Client: The target is a DUF960 domain-containing protein from Staphylococcaceae, with this sequence: MKKFTTKTINHLVPKNVQSTLFSLVEKREIEYSRLFNKKPDYLSVFSLKILPNEIKIIFTQEDPEFNQIMTIKNSEYFAIDKIYIFRDDKSDDSFLTMLTPEEY

The starting minibinder is: VKRFTLTLPGNRTLEVEIDDDDDDDDGSQYLNIFLFRDTPDGREELAERGDRYKNITVEQAEEIARNLA

Predicted complex (target, then binder):
């Protein structure tokens, strides 16, 4: 899928974190579609707890209900703890946009 | 409630629970998955996941659980 980020996301969120969050959404999309032949919720919510050497990621969707909690290594502090990714479906393609809750 | 355990390499365990939603007769279920590693000091939680599905099979639940690892 094509991926878009806002100026705020590009300024505040490290590229490796951006890639990780996009990959989590894409893995969810592929798994759900393969199992149920449907798309999952178009809105993914990420709550981040940033620690000195790691980030705890809480990944949720509302309908169908989904949550996943995991930890990745990270050495860079950034001043944002909540990120949205939404899927925008067009007639022949789908896009992912990463943004802040204030931008949604 | 159906529960089962899968053993993985590296002293890891998946614990899986399929819980039927009593309030709905439409086959709604909640799937809970925990990934642990057993250490000399106890059990460490590596990841967890919760999904809501309708009419999920044990085979599908196992496949989803293995994807968490």
């Amino acid at each position: 899928m094509k991926k878009f980020t806002t100026k705020t996301i590009n300024h505040l969120v490290p590229k490796n974190v951006q890639s990780t969050l996009f990959s989590l959404v894409e893995k969810r999309e592929i798994e759900y579609s393969r199992l149920f032949n449907k798309k999952p919720d178009y809105l993914s919510v990420f709550s981040l707890k940033i620690l000195p050497n790691e980030i705890k990621i809480i990944f949720t969707q509302e309908d169908p209900e989904f949550n996943q909690i995991m930890t990745i290594k990270n050495s860079e502090y950034f001043a944002i703890d909540k990120i949205y990714i939404f899927r925008d479906d067009k007639s022949d393609d789908s896009f992912l946009t990463m943004l802040t809750p204030e931008e949604y | 409630v159906k529960r089962f355990t899968l053993t993985l390499p590296g002293n890891r365990t998946l614990e899986v629970e399929i819980d039927d939603d009593d309030d709905d007769d439409d086959g709604s279920q909640y799937l809970n998955i925990f990934l642990f590693r057993d250490t000399p000091d106890g059990r460490e939680e590596l990841a967890e996941r919760g999904d809501r599905y309708k009419n999920i099979t044990v085979e599908q639940a196992e496949e989803i659980a293995r994807n968490l690892a």

Consultant: All structures and binding effects discussed here are computed, not measured.

Client: What does Leu46Ile + Glu48Phe do in the binder's fourth strand?

Consultant: Leu46 only grazes target Ile69, while Glu48 packs against it and pairs with its backbone. Predicted affinity is lower, so the start remains the working design. The variant has no reliable placement, leaving the cause unclear.

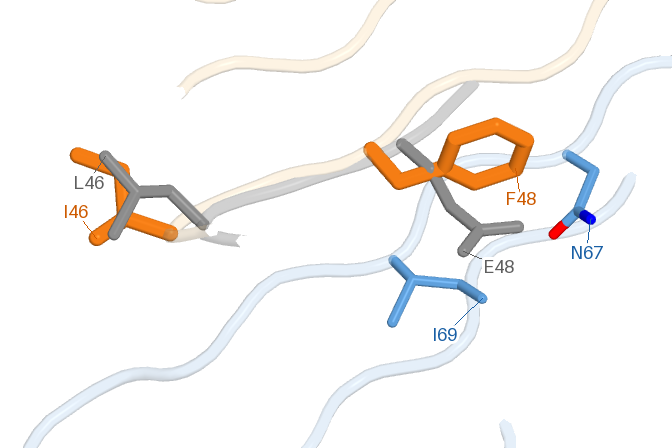
Leu46Ile + Glu48Phe near target Asn67 and Ile69, with old side chains gray, new ones orange and target residues blue. Throughout, dashed lines are the polar contacts of just the one model drawn; the discussion ignores those that don't recur across predictions.

Client: What about Leu68Asn, in the binder's helix?

Consultant: Leu68 rests against target Gln68. The variant is less likely to bind, by the model, and is dropped. Its docking is uncertain, but a polar amide may be a poor substitute for nonpolar packing here.

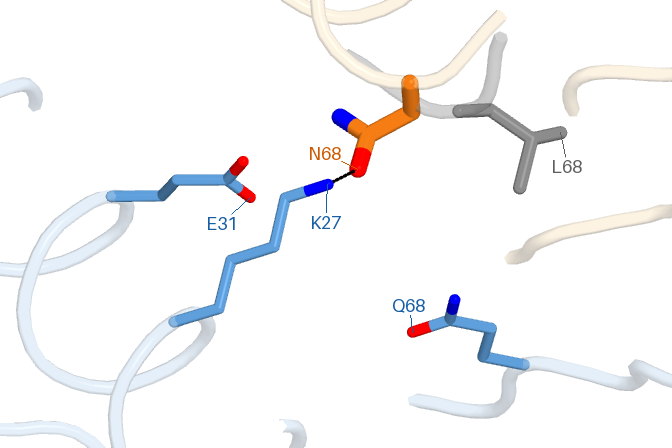
Leu68Asn with target Lys27, Glu31 and Gln68.

Client: And Glu63Met, in the same helix?

Consultant: Glu63 forms a salt bridge with target Arg34. Predicted affinity is about the same, so the working design stays. Met63 packs on target Leu35 instead. Binder Ala47 and Gln60 gain contacts with target Met70 and Leu35, respectively, while binder Tyr30 loses its hydrogen bond to target Asn67. The gains and losses may cancel.

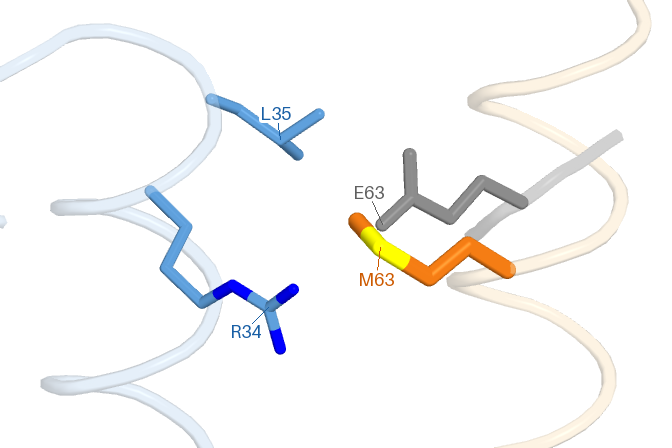
Glu63Met beside target Arg34 and Leu35.

Client: How does Arg49His + Arg52Asn fare?

Consultant: Both lie in the fourth strand. Arg49 forms a salt bridge with target Glu31 and packs on target Phe66 and Gln68, though it sits near the like-charged target Arg28. Arg52 packs on target Glu65 and pairs with its backbone. This is expected to be a weaker binder and is set aside. No dependable complex emerges, but removing positive charges near two target glutamates could be responsible.

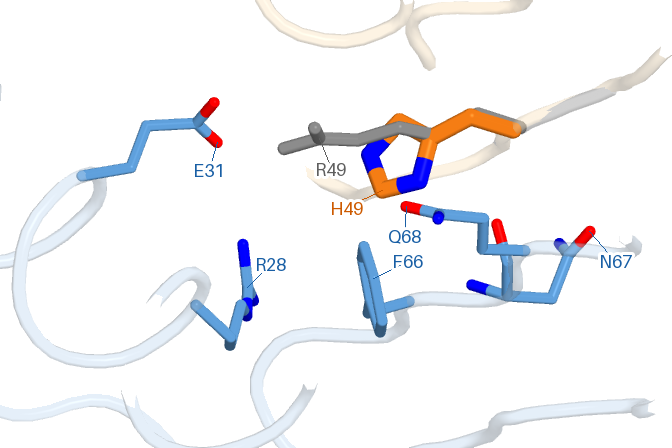
Arg49His, laid onto the earlier design's pose, with target Arg28, Glu31, Phe66, Asn67 and Gln68.

Client: What happens with Arg52Lys?

Consultant: Arg52 meets target Glu65 through both packing and backbone hydrogen bonding. Predicted affinity is higher, and this becomes the working design. Lys52 keeps both contacts and adds a salt bridge to that glutamate, perhaps because its shorter side chain places the charge better. Binder Gln60 also picks up target Leu35, while binder Tyr30 lets go of target Asn67.

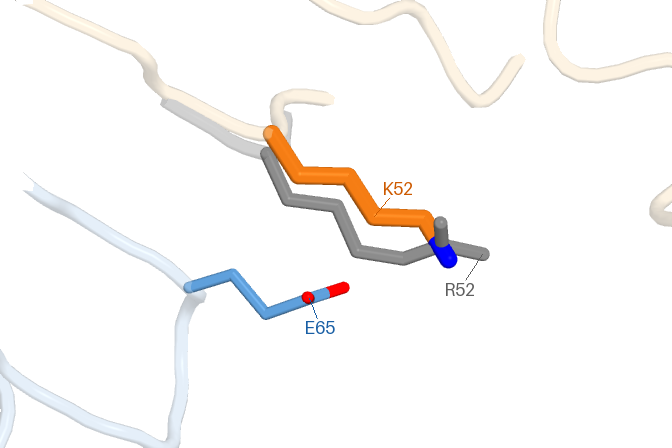
Arg52Lys next to target Glu65.

Client: What does Glu63Met do with Lys52 in place?

Consultant: Glu63 still pairs with target Arg34. The variant is about as likely to bind, by the model, and is not kept. Methionine again trades the salt bridge for packing on target Leu35, suggesting the two contacts are of similar value.

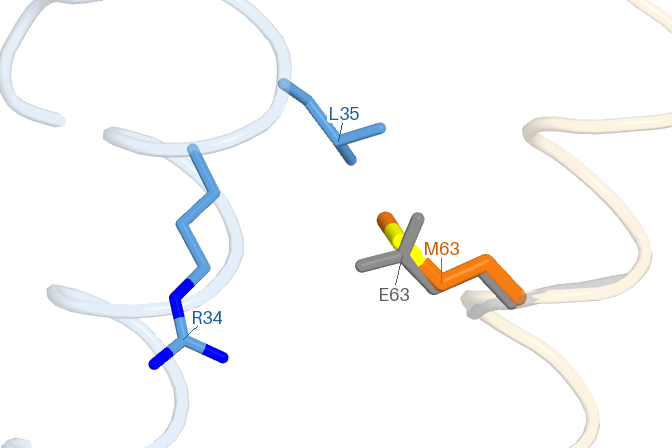
Glu63Met with target Arg34 and Leu35.

Client: How about Tyr30Thr + Lys52Leu?

Consultant: Tyr30, in the binder's third strand, brushes target Glu65, with which Lys52 makes its salt bridge, packing and backbone bonds. A weaker binder is expected, so the working design stands. Thr30 makes no lasting contact, Leu52 keeps only the backbone pairing, and binder Asp51 loses a salt bridge to target Arg28. The missing charge pairs are a plausible cause, though neither mutation is isolated.

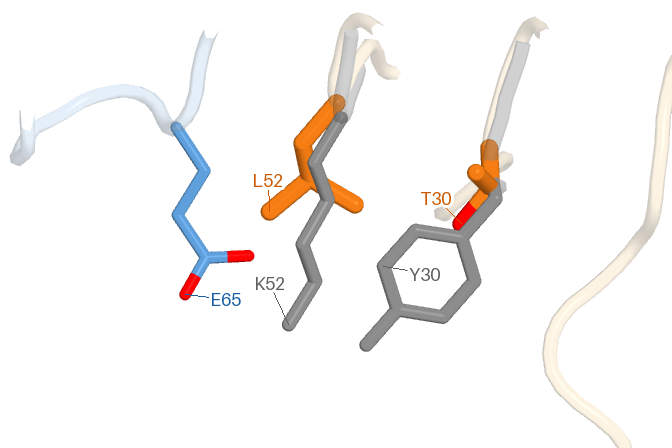
Tyr30Thr + Lys52Leu around target Glu65.

Client: And Glu17Ser + Asp51Glu?

Consultant: Glu17, in the second strand, has no steady target contact. Asp51, in the fourth, pairs with target Arg28 but lies near the like-charged target Glu31. By the model, this variant is more likely to bind, and both mutations enter the working design. Ser17 stays off the interface, while Glu51 keeps the salt bridge and packs on target Phe66. Binder Tyr53 loses contact with target Arg28 and Tyr32, and binder Gln60 with target Leu35. Glutamate's extra reach may help, but the serine could contribute too.

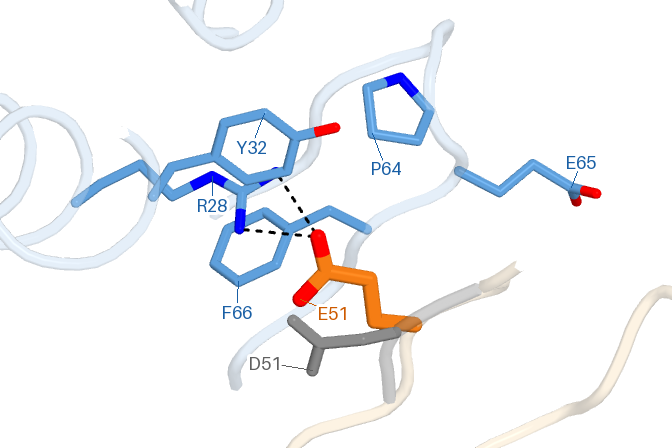
Asp51Glu among target Arg28, Tyr32, Pro64, Glu65 and Phe66.

Client: What does Glu48Asp do?

Consultant: Glu48 packs on target Ile69 and pairs with its backbone. Predicted affinity is lower, so glutamate stays. Asp48 retains both contacts, and binder Ile64 even gains one with target Glu31, so the contacts don't explain the result. Aspartate's poorer fit to β-strands is one possibility.

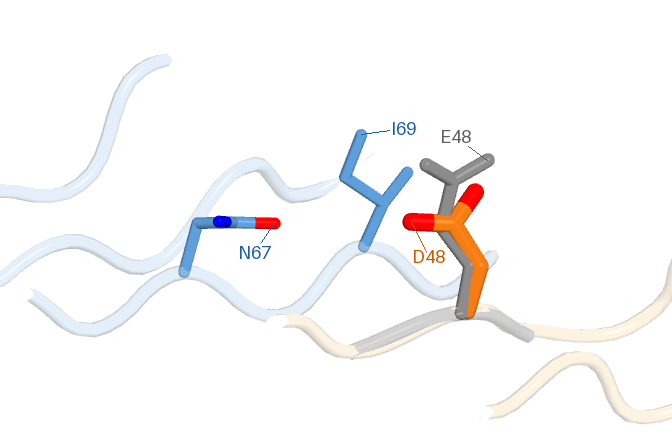
Glu48Asp near target Asn67 and Ile69.

Client: What comes of Glu51Asp + Ile64Leu?

Consultant: Glu51 engages target Arg28 and Phe66, and Ile64, in the helix, packs on target Leu35. This is expected to be a much weaker binder and is discarded. Those contacts survive, Leu64 adds target Glu31, and binder Tyr53 regains target Tyr32, while binder Arg49 stops packing on target Gln68. Such modest shifts hardly account for the drop, and either mutation could be behind it.

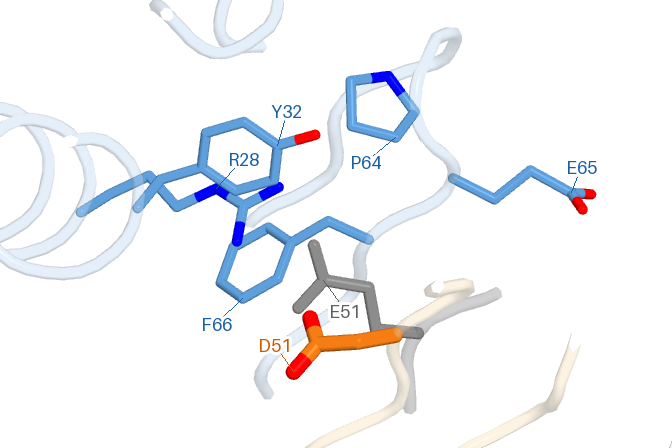
Glu51Asp among target Arg28, Tyr32, Pro64, Glu65 and Phe66.

Client: What about Glu63Arg?

Consultant: Glu63 now both pairs with target Arg34 and packs on target Leu35. With arginine, the design is less likely to bind, by the model, so the mutation is dropped. Arg63 loses the salt bridge and only skims the leucine. Unlike methionine, it offers little packing in exchange, and its charge may repel the target's arginine.

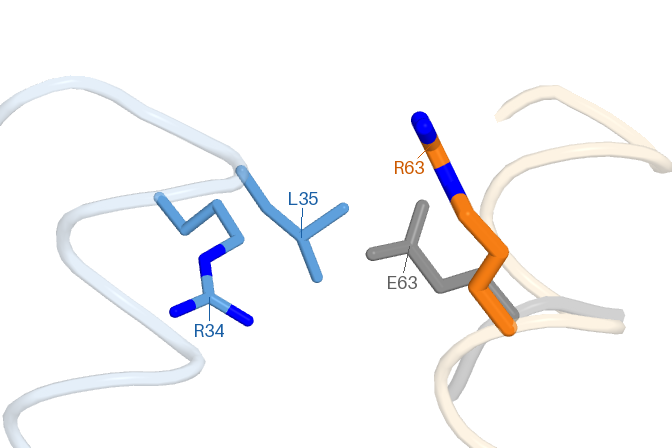
Glu63Arg beside target Arg34 and Leu35.

Client: And Ala47Trp + Arg49Met?

Consultant: Ala47, in the fourth strand, lightly touches target Ile69 and Met70. Arg49 engages target Glu31, Phe66 and Gln68. Predicted affinity is far lower, and the working design is unchanged. The variant has no trustworthy docking. Tryptophan may crowd the interface, methionine cannot form the salt bridge, and both could matter.

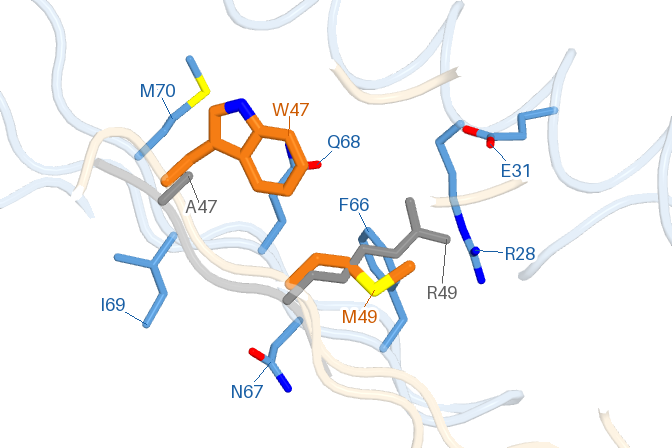
Ala47Trp + Arg49Met with target Arg28, Glu31 and Phe66 through Met70.

Client: How does Ala47Val + Gly50Thr fare?

Consultant: Ala47 makes only those light contacts, and Gly50, in the same strand, hydrogen-bonds to target Asn67 through its backbone. A stronger binder is expected, and this becomes the working design. Val47 packs on target Gln68, and Thr50 keeps the backbone pairing. Binder Arg49 gains a hydrogen bond to target Gln68. In the binder's helix, Ile64 gains packing on target Glu31, while Asn67 and Leu68 lose packing on target Glu31 and Gln68, respectively. Both new residues are β-branched and may steady the strand, though their shares cannot be separated.

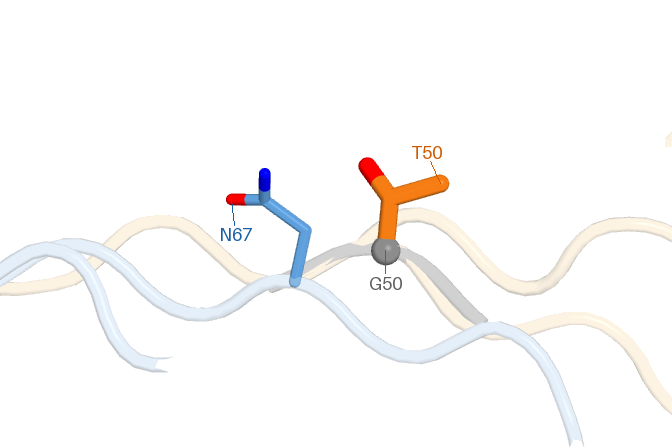
Gly50Thr next to target Asn67.

Client: What does Glu51Lys do?

Consultant: Glu51 forms a salt bridge with target Arg28 and packs on target Phe66. The variant is much less likely to bind, by the model, so glutamate stays. It cannot be placed with confidence, but the charge reversal probably turns attraction to that arginine into repulsion.

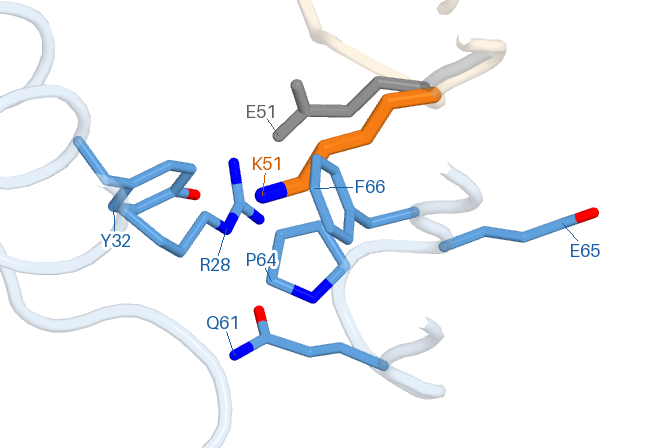
Glu51Lys, laid onto the earlier design's pose, with target Arg28, Tyr32, Gln61, Pro64, Glu65 and Phe66.

Client: What about Tyr53Leu?

Consultant: Tyr53, further along the fourth strand, packs on target Tyr32 and Phe36. Predicted affinity is higher, so leucine joins the working design. Leu53 packs only on target Phe36, and binder Lys52 regains packing on target Glu65. A smaller hydrophobic side chain may let this end of the strand settle better.

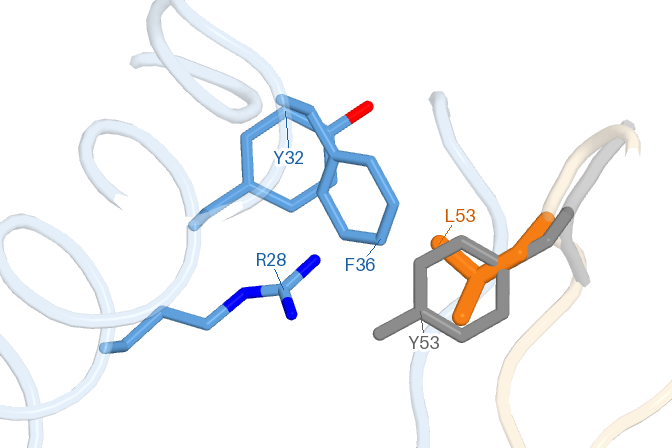
Tyr53Leu near target Arg28, Tyr32 and Phe36.

Client: And Leu68Val?

Consultant: By this step, Leu68 only grazes target Lys27 and Gln68. Predicted affinity is essentially unchanged, and leucine stays. Val68 still brushes target Gln68, while binder Arg49 loses its hydrogen bond to that residue. Given the earlier asparagine result, nonpolar character may matter more here than exact size.

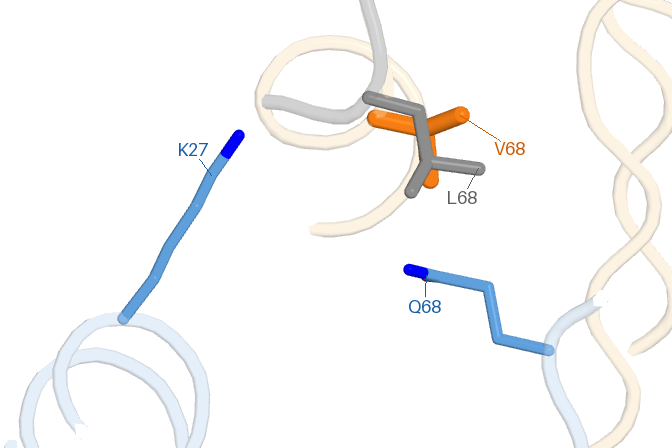
Leu68Val with target Lys27 and Gln68.

Client: What happens with Tyr30Lys + Glu63Pro?

Consultant: Tyr30 hydrogen-bonds to target Glu65, and Glu63 pairs with target Arg34. The variant is expected to be a weaker binder and is not kept. Lys30 forms a salt bridge with target Glu65 and binder Gln60 packs on target Leu35, but Pro63 has no steady contact. Proline may also distort the helix, although the lysine's own effect is unknown.

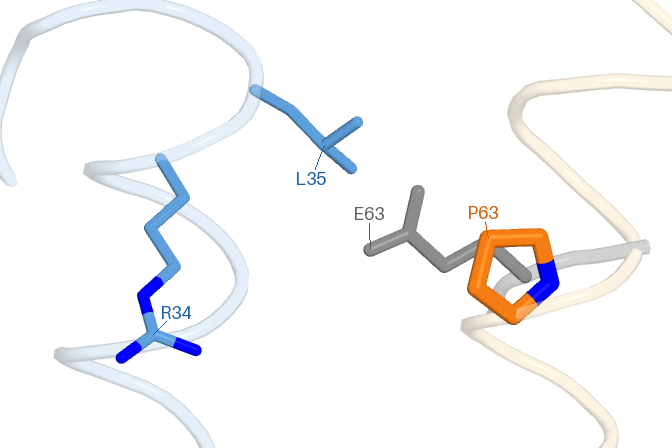
Glu63Pro beside target Arg34 and Leu35.

Client: How about Arg49Glu + Gln60Glu?

Consultant: Arg49 has its salt bridge to target Glu31, packing on target Phe66 and Gln68, and a hydrogen bond to the latter. Gln60, in the helix, skims target Leu35 and Phe36. Predicted affinity is much lower, so the working design holds. Glu49 keeps the phenylalanine contact and the hydrogen bond but loses the rest, and binder Ile64 stops packing on target Glu31, which binder Asn67 picks up. Glu60 touches as lightly as glutamine does. The charge reversal near target Glu31 is the likelier cause, though it is not isolated.

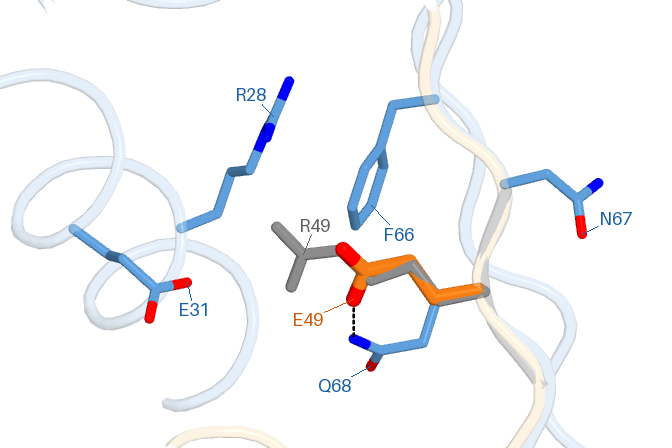
Arg49Glu with target Arg28, Glu31, Phe66, Asn67 and Gln68.

Client: Which design is best overall?

Consultant: The one carrying Glu17Ser + Ala47Val + Gly50Thr + Asp51Glu + Arg52Lys + Tyr53Leu. It is expected to be a much stronger binder than the start, and its interface is confidently predicted. Its sequence is: VKRFTLTLPGNRTLEVSIDDDDDDDDGSQYLNIFLFRDTPDGREELVERTEKLKNITVEQAEEIARNLA

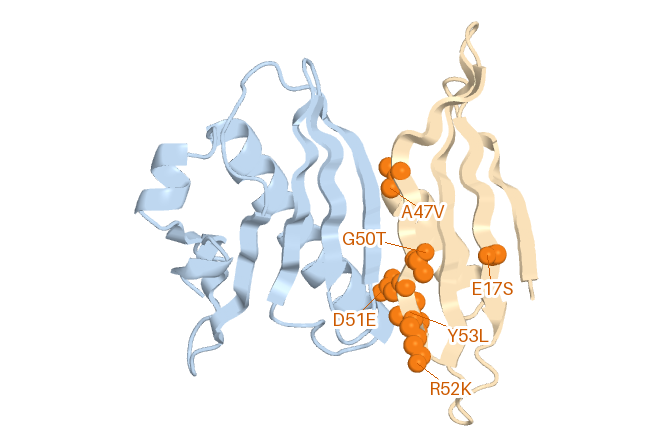
The final complex, with the target pale blue, the binder pale orange and side chains that differ from the start as orange spheres.

Client: So what does this target want from a binder?

Consultant: The predictions favor a strand that pairs its backbone with the target's, joining binder positions 48, 50 and 52 to target Ile69, Asn67 and Glu65. Along that binder strand, they prefer glutamate to aspartate at 48, lysine to arginine at 52, and leucine to tyrosine at 53, against target Phe36. Val47 and Thr50 are favored as a pair. Charges should complement the target's helix, with binder Arg49 facing target Glu31 and binder Glu51 facing target Arg28.

In the binder's helix, Ile64 covers target Leu35, and Asn67 hydrogen-bonds to target Lys27 and Glu31. Binder position 63 accepts glutamate for target Arg34 or methionine for target Leu35, and position 68 accepts leucine or valine.

The predictions argue against a positive charge at binder position 51 or 63, and against asparagine at 68. Replacing binder Arg49, or introducing Trp47 or Pro63, also looks unfavorable, though those mutations appear only in combination with others.